# Mutating an antibody Fv against a bacterial antibiotic biosynthesis monooxygenase

The starting design was an antibody Fv whose two variable domains sat across strands, loops and a helical stretch of its target, a bacterial antibiotic biosynthesis monooxygenase. All structures and binding outcomes here were computed predictions, not measurements.

Target: MSEPTASSERPAPPVGSVVRLWHGWVETVNKDEYIAYMDRSGMAGYRETPGNRGAYIMSRDHEDGRSTIVTVSYWESFDAIRAFAGDEIDRARFYPEDDQFLVDREWIVTHYTVGA

Starting design: VH: DVQLQESGPSLVKPSQTLSLTCSVTGDSSTIEFLSWIRKFPGNRLEYMGYVSQRGKAKYNPSLKSRISITRDTSKNQYYLDLNSVTTEDTATYYCANDMGEYWGQGTLVTVSA VL: DIVLTQSPATLSVTPGNSVSLSCRASQSIENSLHWYQQKSHESPRLLIKAASTLESGIPSRFSGSGSGTDFTLSINSVETEDFGMYFCQQLMRSPLTFGGGTKLEIK

A model of the two together, with the target as the first chain:
């Protein structure tokens, strides 16, 4: 009986993959509700788009009662992102209930290419 | 295509409320957020705030409780109210969309006794 | 508030020459920066989105570069219609803020 090797079971984004990164800010008391909303709205939309390789929501609480929300998504190409975001890939896309949660938001989304 | 146009008084007395209207013509569905920006004498621009299609507004803290931005979807109009004005509120006022692709022509408002 | 410092305040240039305008942010704004042109008696005109993306309908002699805290608007072979004010705007954190502007004038 052979054991699986770690490298064969640990996916890594290939060099040349694209990471799409967005930040928003909410009241900490609303954080869990907003994360659930985003997971079923924007993140679901990402995951359904051909060429998406993952979409994640992260958060960090601050002592002032606010939390930073980060969305990170992995894509095989910029063209795959255009299938979701259209030609203006740097423009953030918002869903109806974002207005009631977000106390601040990035209007511009950043993209990174995986180098290693 | 969409066009934005500001309207309202050009002269307001100190302590009064400055009220402006932004009228939208063309495909108003492209305006997700409507912003108000003002340009002071000396070319300093200040972002005042915005209102979303659902009527949620966010304001520059520098304006505190003096500012109100609202909308009337049936008229395709957006409103700026600035209370308790002083001569320091003399500026050219613009409406624009959130990403700055569309701007009104601007309207100069002078606050003077 | 994120402060944007534009330099120089005034730049005199002979048409046909190239220029670069600087915008420096008080903290990293990644690529969340727009460039606008405003001529006398006109509204601001969006030139560059997200630090480097040329807005539709803007001549290709305009380009933007930079990320983080240091940004540049370049105009190759300045034309007479290019004279006026230039502003940068950050879109990373509320309140959104503008730079103080650079006046481009004929030499």
């Amino acid at each position: 009986m052979s054991e699986p090797t770690a490298s064969s079971e640990r996916p890594a984004p290939p060099v040349g993959s694209v990471v799409r990164l967005w930040h928003g800010w909410v009241e900490t008391v609303n954080k869990d509700e907003y994360i659930a909303y985003m997971d079923r709205s924007g993140m679901a939309g990402y995951r359904e788009t051909p060429g998406n390789r993952g979409a994640y929501i992260m958060s960090r609480d601050h002592e002032d009662g606010r939390s930073t929300i980060v969305t990170v998504s992995y894509w095989e190409s910029f063209d795959a992102i255009r299938a979701f975001a259209g030609d203006e890939i740097d423009r953030a896309r918002f869903y109806p209930e974002d207005d009631q949660f977000l106390v601040d938001r990035e209007w511009i989304v950043t993209h990174y290419t995986v180098g290693a | 295509d969409v066009q934005l146009q500001e309207s309202g008084p050009s002269l307001v007395k100190p302590s009064q409320t400055l009220s402006l209207t932004c009228s939208v013509t063309g495909d108003s569905s492209t305006i997700e957020f409507l912003s108000w920006i003002r340009k002071f004498p000396g070319n300093r621009l200040e972002y005042m705030g915005y209102v979303s299609q659902r009527g949620k507004a966010k304001y520059n803290p520098s304006l505190k409780s003096r500012i109100s931005i609202t909308r009337d979807t049936s008229k395709n109009q957006y409103y700026l109210d600035l209370n308790s004005v002083t001569t320091e509120d003399t500026a050219t006022y613009y409406c624009a969309n959130d990403m700055g692709e569309y701007w009104g022509q601007g309207t100069l408002v002078t606050v003077s006794a | 508030d994120i402060v944007l410092t534009q330099s120089p305040a005034t730049l005199s240039v002979t048409p046909g020459n190239s220029v670069s305008l600087s915008c420096r942010a008080s903290q990293s704004i990644e690529n969340s920066l727009h460039w606008y042109q405003q001529k006398s008696h006109e509204s601001p005109r969006l030139l560059i989105k997200a630090a480097s993306t040329l807005e539709s309908g803007i001549p290709s002699r305009f380009s933007g570069s930079g990320s983080g805290t240091d940004f540049t608007l370049s105009i190759n072979s300045v034309e007479t219609e290019d004279f006026g004010m230039y502003f940068c705007q950050q879109l990373m954190r509320s309140p959104l803020t503008f730079g103080g502007g650079t006046k481009l004038e004929i030499k």

Numbering runs sequentially along each chain, without an antibody scheme. Target Trp107 lay among heavy-chain Phe33, Tyr50 and Asp98 and light-chain Leu91 and Leu96. Beside it, target Ile108 met heavy-chain Met99 and light-chain Ser32, His34 and Ala50. Around this hydrophobic pair ran a mostly acidic rim, including target Glu88, Asp90, Asp99, Asp104 and Glu106. Each variant was built on the best design so far, called the parent.

Variant 1. Heavy-chain E101D was paired with light-chain S94K. The glutamate had formed a salt bridge with target Arg91, and the serine had hydrogen-bonded to target Asp104. The parent was predicted to be much the better binder. The shorter aspartate lost Arg91 but stayed near like-charged target Glu88. The lysine reached target Asp104, Arg105 and Trp107, while light-chain Arg93 lost its bridge to Asp104. Either mutation could have been responsible.

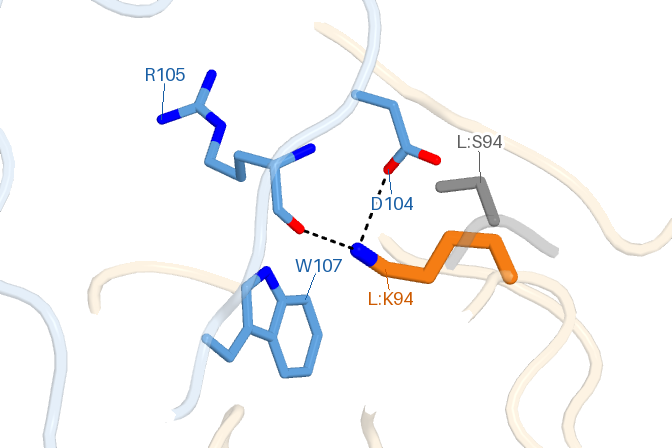
Light-chain S94K is shown with the old side chain gray, the new one orange, and target Asp104, Arg105 and Trp107 blue. These views use one predicted model apiece and draw its polar contacts as dashes; the text goes by what most predictions agree on, which may be fewer bonds.

Variant 2. Light-chain K49H and A50V replaced a framework lysine bridged to target Glu88 and an alanine resting on target Asp90 and Ile108. This variant was expected to bind less tightly. Valine kept the alanine's partners, but histidine only grazed Asp90. Histidine is shorter than lysine and mostly uncharged, so the missing salt bridge was a plausible cause, though the valine may have contributed.

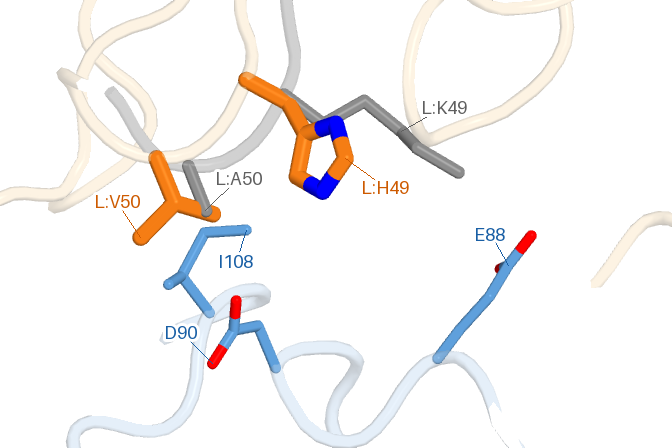
Light-chain K49H and A50V are shown with target Glu88, Asp90 and Ile108.

Variant 3. Light-chain L91F enlarged a CDR-L3 leucine that lay against target Trp107. In the prediction, it strongly disfavored binding. The complex could not be placed reliably, leaving no new contacts to interpret. A rigid ring may have needed more room than the center of the interface offered.

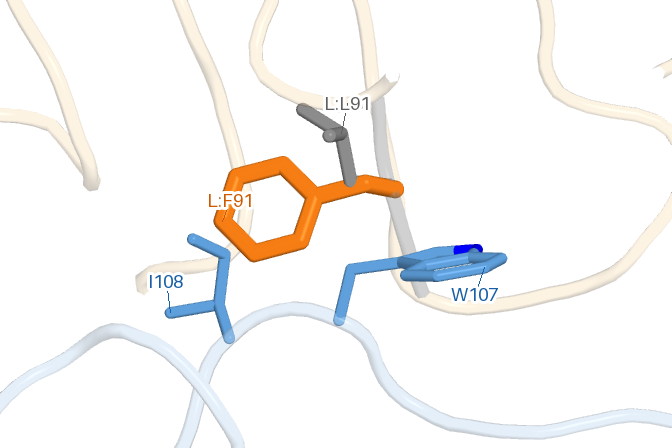
Light-chain L91F is overlaid on the parent's pose beside target Trp107 and Ile108.

Variant 4. Light-chain L96Y changed the other CDR-L3 leucine touching target Trp107. The parent remained the better predicted binder. Tyrosine kept that contact and added hydrogen bonds to Trp107 and the backbone of target Arg105, yet light-chain Lys49 lost its bridge to target Glu88. Accommodating the ring may have cost more elsewhere than it gained locally.

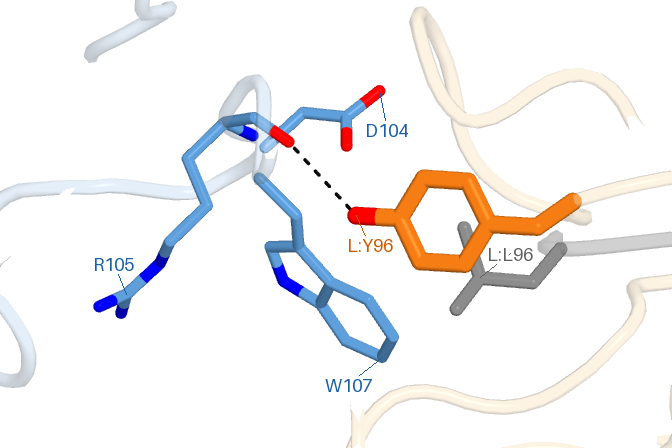
Light-chain L96Y is shown with target Asp104, Arg105 and Trp107.

Variant 5. Heavy-chain R54Y, at a CDR-H2 position resting on target Pro96, came with light-chain K49N, at the lysine paired with target Glu88. The result was modelled to bind less tightly. Tyrosine covered target Tyr95 and Pro96, while asparagine merely brushed target Asp90. As in variant 2, the lost salt bridge was a likely cause, though again not an isolated one.

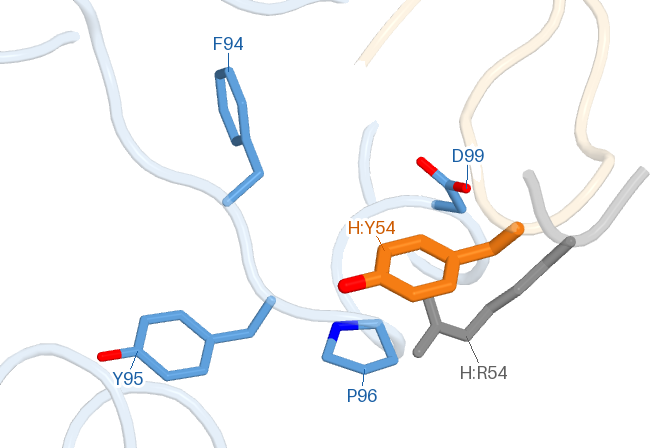
Heavy-chain R54Y is shown with target Phe94, Tyr95, Pro96 and Asp99.

Variant 6. Light-chain S32V altered the CDR-L1 serine lying against target Ile108. The mutation was computed to disfavor binding. Valine still met Ile108, and some contacts appeared elsewhere, but light-chain Lys49 and Ala50 lost their contacts with target Glu88 and Asp90, respectively. The extra bulk probably nudged the light chain out of place.

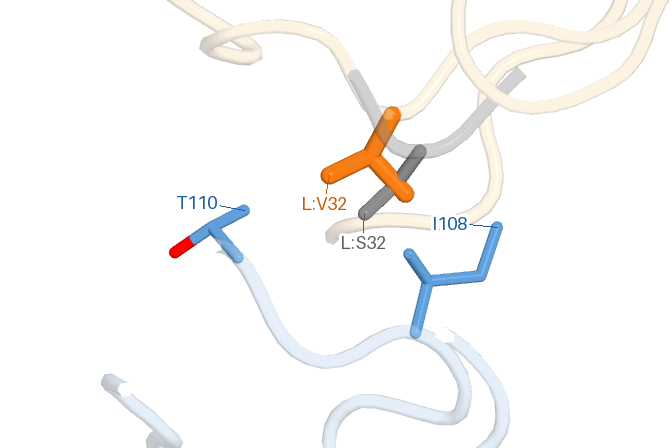
Light-chain S32V is shown with target Ile108 and Thr110.

Variant 7. Heavy-chain R54N shortened the arginine that leaned on target Pro96. The parent was predicted to be outperformed, and this variant took its place. Asparagine hydrogen-bonded to the Pro96 backbone and to target Asp99. Its compact amide apparently put polar atoms at a useful distance, whereas the long arginine had formed no salt bridge despite its charge.

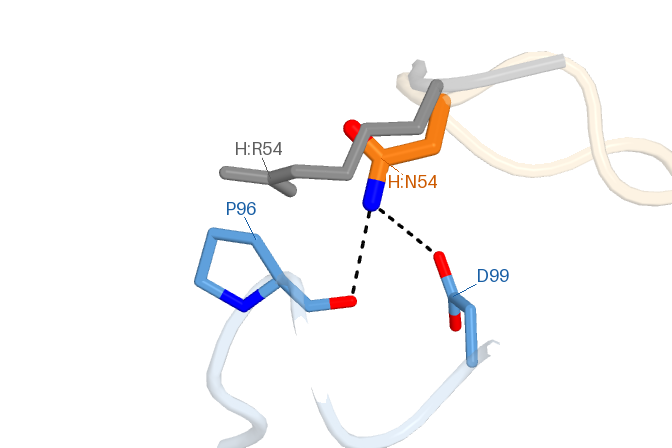
Heavy-chain R54N is shown with target Pro96 and Asp99.

Variant 8. Light-chain R93K replaced a CDR-L3 arginine that lay on target Trp25 and bridged to target Asp104. This variant was expected to bind less tightly than the new parent. Lysine left Trp25 and scarcely reached Asp104. Charge alone seemed insufficient: arginine's flat guanidinium group can cover a ring while pairing with a carboxylate.

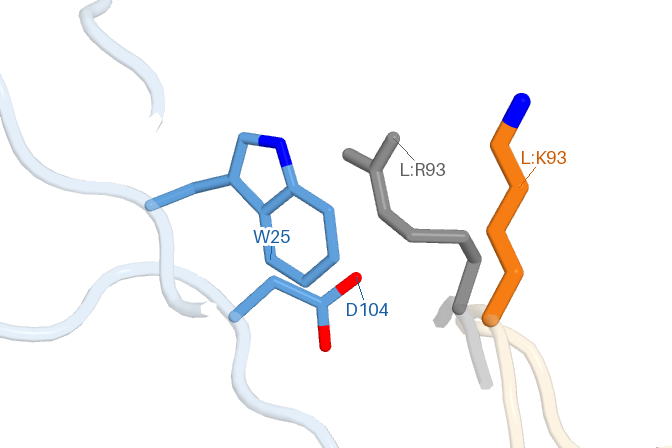
Light-chain R93K is shown with target Trp25 and Asp104.

Variant 9. Heavy-chain S52D changed the CDR-H2 serine that hydrogen-bonded to target Asp99. It was predicted to disfavor binding strongly. Two negative charges now stood close together in place of that bond, and heavy-chain Phe33 and Lys56 lost contact with target Arg105 and Asp99, respectively. Repulsion was the simplest explanation.

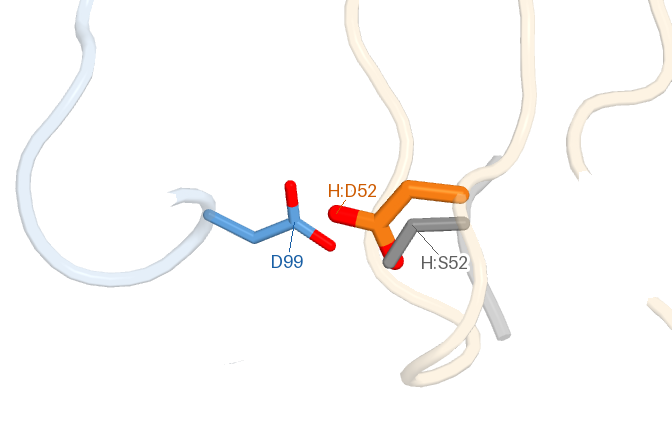
Heavy-chain S52D is shown with target Asp99.

Variant 10. Heavy-chain Y50D replaced the CDR-H2 tyrosine flanking target Trp107. The parent came out as the better computed binder. Aspartate still touched Trp107, but light-chain Leu91 and Ser94 lost hydrogen bonds to the target. A small, charged group was probably a poor substitute for an aromatic surface beside tryptophan.

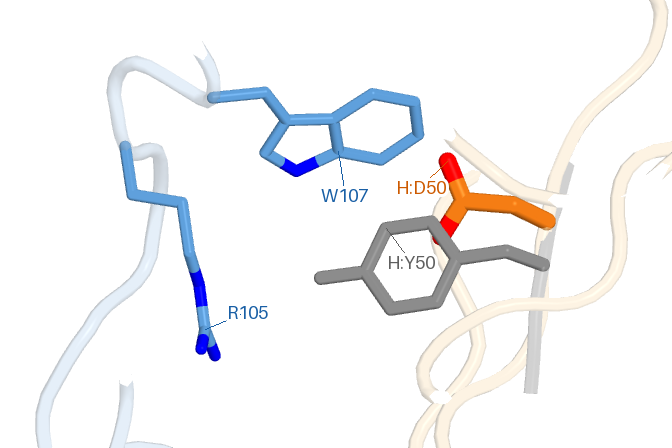
Heavy-chain Y50D is shown with target Arg105 and Trp107.

Variant 11. Light-chain S32Y put a ring in place of the serine touching target Ile108. This variant was modelled to bind far less tightly. No dependable arrangement of the complex emerged, so contacts could not explain the result. Taken with the milder loss from valine, it suggested that space here was limited.

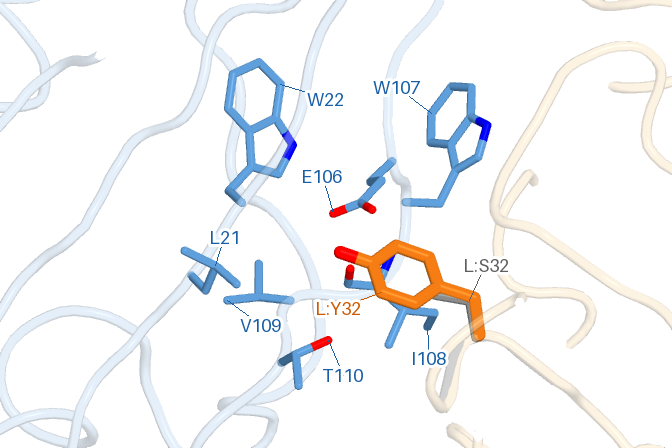
Light-chain S32Y is overlaid on the parent's pose near target residues including Glu106, Trp107, Ile108 and Thr110.

Variant 12. Heavy-chain Y50W was combined with light-chain E30Q. The tyrosine had flanked target Trp107, and the CDR-L1 glutamate had hydrogen-bonded to target Thr110 while sitting near like-charged target Glu106. The pair was predicted to be roughly binding-neutral and was not carried forward. The new tryptophan touched target Arg105 and Trp107, and glutamine kept the hydrogen bond without the repulsion. Both changes may have been tolerated, or their effects may have cancelled.

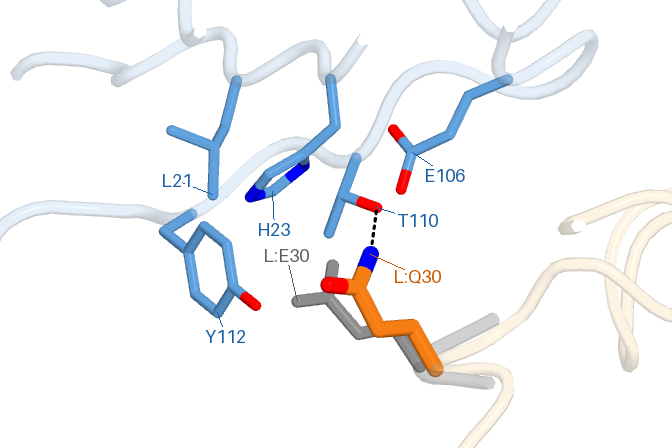
Light-chain E30Q is shown with target Leu21, His23, Glu106, Thr110 and Tyr112.

Variant 13. Light-chain S32F and S94M replaced the serines contacting target Ile108 and Asp104, respectively. The parent was the better predicted binder by a wide margin. The variant's placement was too uncertain to reveal contacts. Crowding at light-chain position 32 would fit the earlier results, although methionine also removed a hydrogen-bonding hydroxyl.

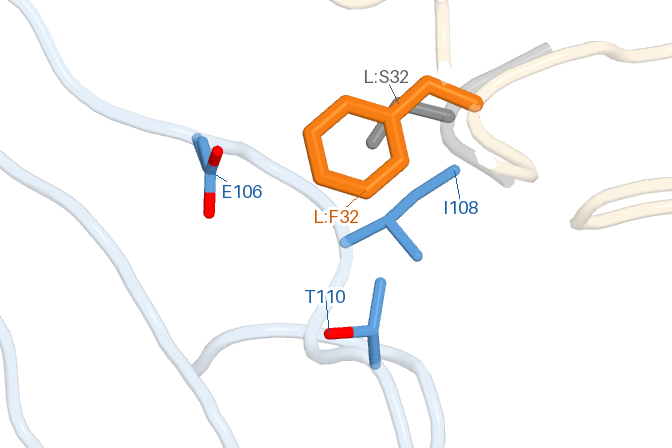
Light-chain S32F is shown with target Glu106, Ile108 and Thr110.

Variant 14. Light-chain M92K changed a CDR-L3 methionine lying along target Glu106. This variant was expected to bind more tightly and became the parent. Lysine preserved the packing and added a salt bridge to Glu106. That charge pairing apparently outweighed the loss of a backbone hydrogen bond between light-chain Leu91 and target Trp107.

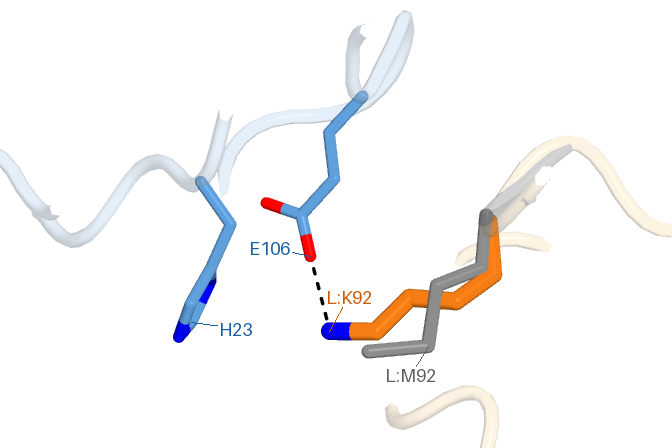
Light-chain M92K is shown with target His23 and Glu106.

Variant 15. Heavy-chain M99I came with light-chain S32E. The CDR-H3 methionine had spanned target Arg91 and Ile108, and the serine had also touched Ile108. Together they were computed to disfavor binding strongly. The new isoleucine reached only Arg91, the glutamate pressed close to like-charged target Glu106, and light-chain Lys49 lost its salt bridge. Repulsion, crowding and thinner packing around Ile108 could all have contributed.

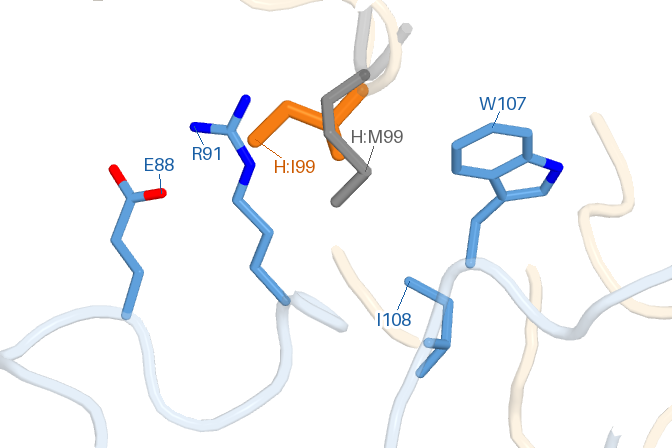
Heavy-chain M99I is shown with target Glu88, Arg91, Trp107 and Ile108.

Variant 16. Heavy-chain D98S and light-chain L96R changed two neighbors of target Trp107; the CDR-H3 aspartate had also bridged to target Arg91. The parent was predicted to be far the better binder. The Fv shifted on the target, leaving the serine just within reach of target Pro96 and the new arginine paired with target Asp99. Neither touched Trp107. A long, charged side chain may have disrupted the central packing, but the two mutations were not tested separately.

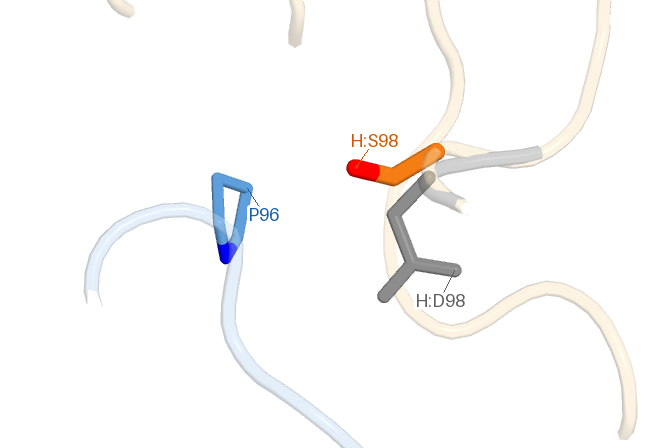
Heavy-chain D98S is shown near target Pro96, with the parent overlaid on the variant's pose.

Variant 17. Heavy-chain D98Q was paired with light-chain S94N. The aspartate had contacted target Arg91 and Trp107, and the serine had hydrogen-bonded to target Asp104 through both backbone and side chain. This variant was modelled to bind more tightly and became the parent. Glutamine stayed against Trp107 without the Arg91 bridge, and asparagine kept only the backbone bond. Heavy-chain Met99 also lost target Ile108, and light-chain Leu96 lost Trp107. These contacts did not explain the gain, and neither mutation could be credited alone.

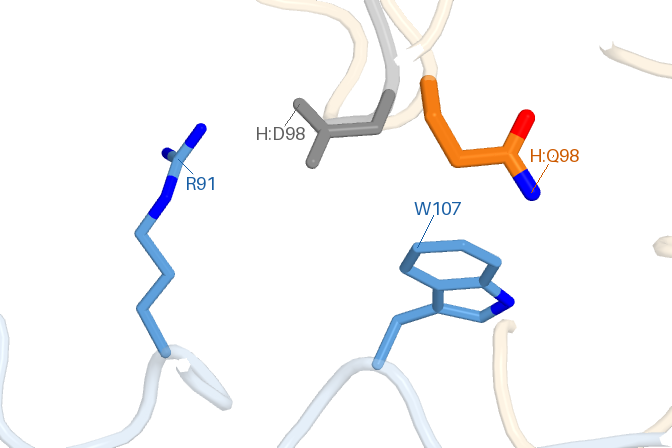
Heavy-chain D98Q is shown with target Arg91 and Trp107.

Variant 18. Light-chain N31S shortened a CDR-L1 asparagine that hydrogen-bonded to target Thr110. It was about binding-neutral in the prediction, so the parent was retained. Serine kept the bond, light-chain Thr53 gained one to target Asp90, and heavy-chain Phe33 lost contact with target Arg105. Either small polar residue seemed adequate.

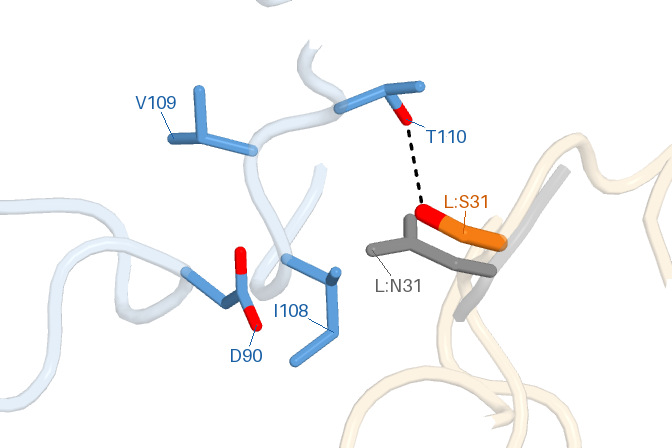
Light-chain N31S is shown with target Asp90, Ile108, Val109 and Thr110.

The best design overall was variant 17, carrying heavy-chain R54N and D98Q and light-chain M92K and S94N. It was predicted to bind far better than the starting design, with a confidently modelled interface.

Final design: VH: DVQLQESGPSLVKPSQTLSLTCSVTGDSSTIEFLSWIRKFPGNRLEYMGYVSQNGKAKYNPSLKSRISITRDTSKNQYYLDLNSVTTEDTATYYCANQMGEYWGQGTLVTVSA VL: DIVLTQSPATLSVTPGNSVSLSCRASQSIENSLHWYQQKSHESPRLLIKAASTLESGIPSRFSGSGSGTDFTLSINSVETEDFGMYFCQQLKRNPLTFGGGTKLEIK

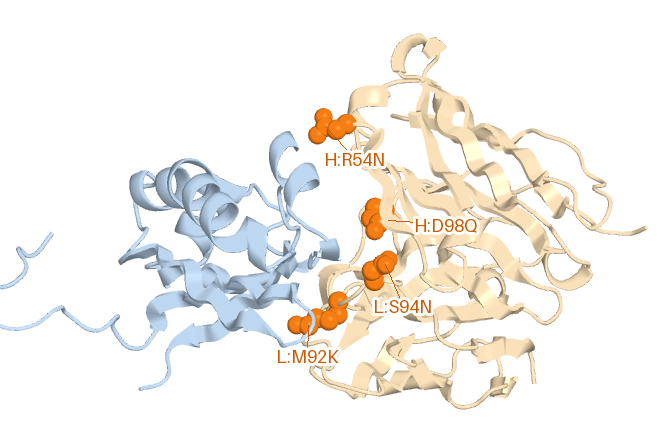
The final complex is shown with the target pale blue, the binder pale orange, and side chains that differ from the start as orange spheres.

At the center, the predictions favored a close fit around target Trp107 and Ile108. That meant an aromatic residue at heavy-chain 50, leucines at light-chain 91 and 96, and a small serine at light-chain 32. Heavy-chain Phe33 and light-chain His34 also lined this patch but were never varied.

On the acidic rim, they favored neutral hydrogen-bonding groups and well-placed positive charges. Heavy-chain Ser52 and Asn54 served target Asp99, while light-chain Lys49, Lys92 and Arg93 paired with target Glu88, Glu106 and Asp104, respectively. Heavy-chain Glu101 kept a bridge to target Arg91. Amides at heavy-chain 98 and light-chain 94 were favored as a pair, for reasons that remained unclear.

The predictions argued against extra bulk at light-chain 32, rings at light-chain 91 or 96, aspartate at heavy-chain 50 or 52, and lysine in place of light-chain Arg93. They also favored protecting the bridge from light-chain Lys49 to target Glu88, since every variant seen to lose it fared worse, even when new contacts formed elsewhere.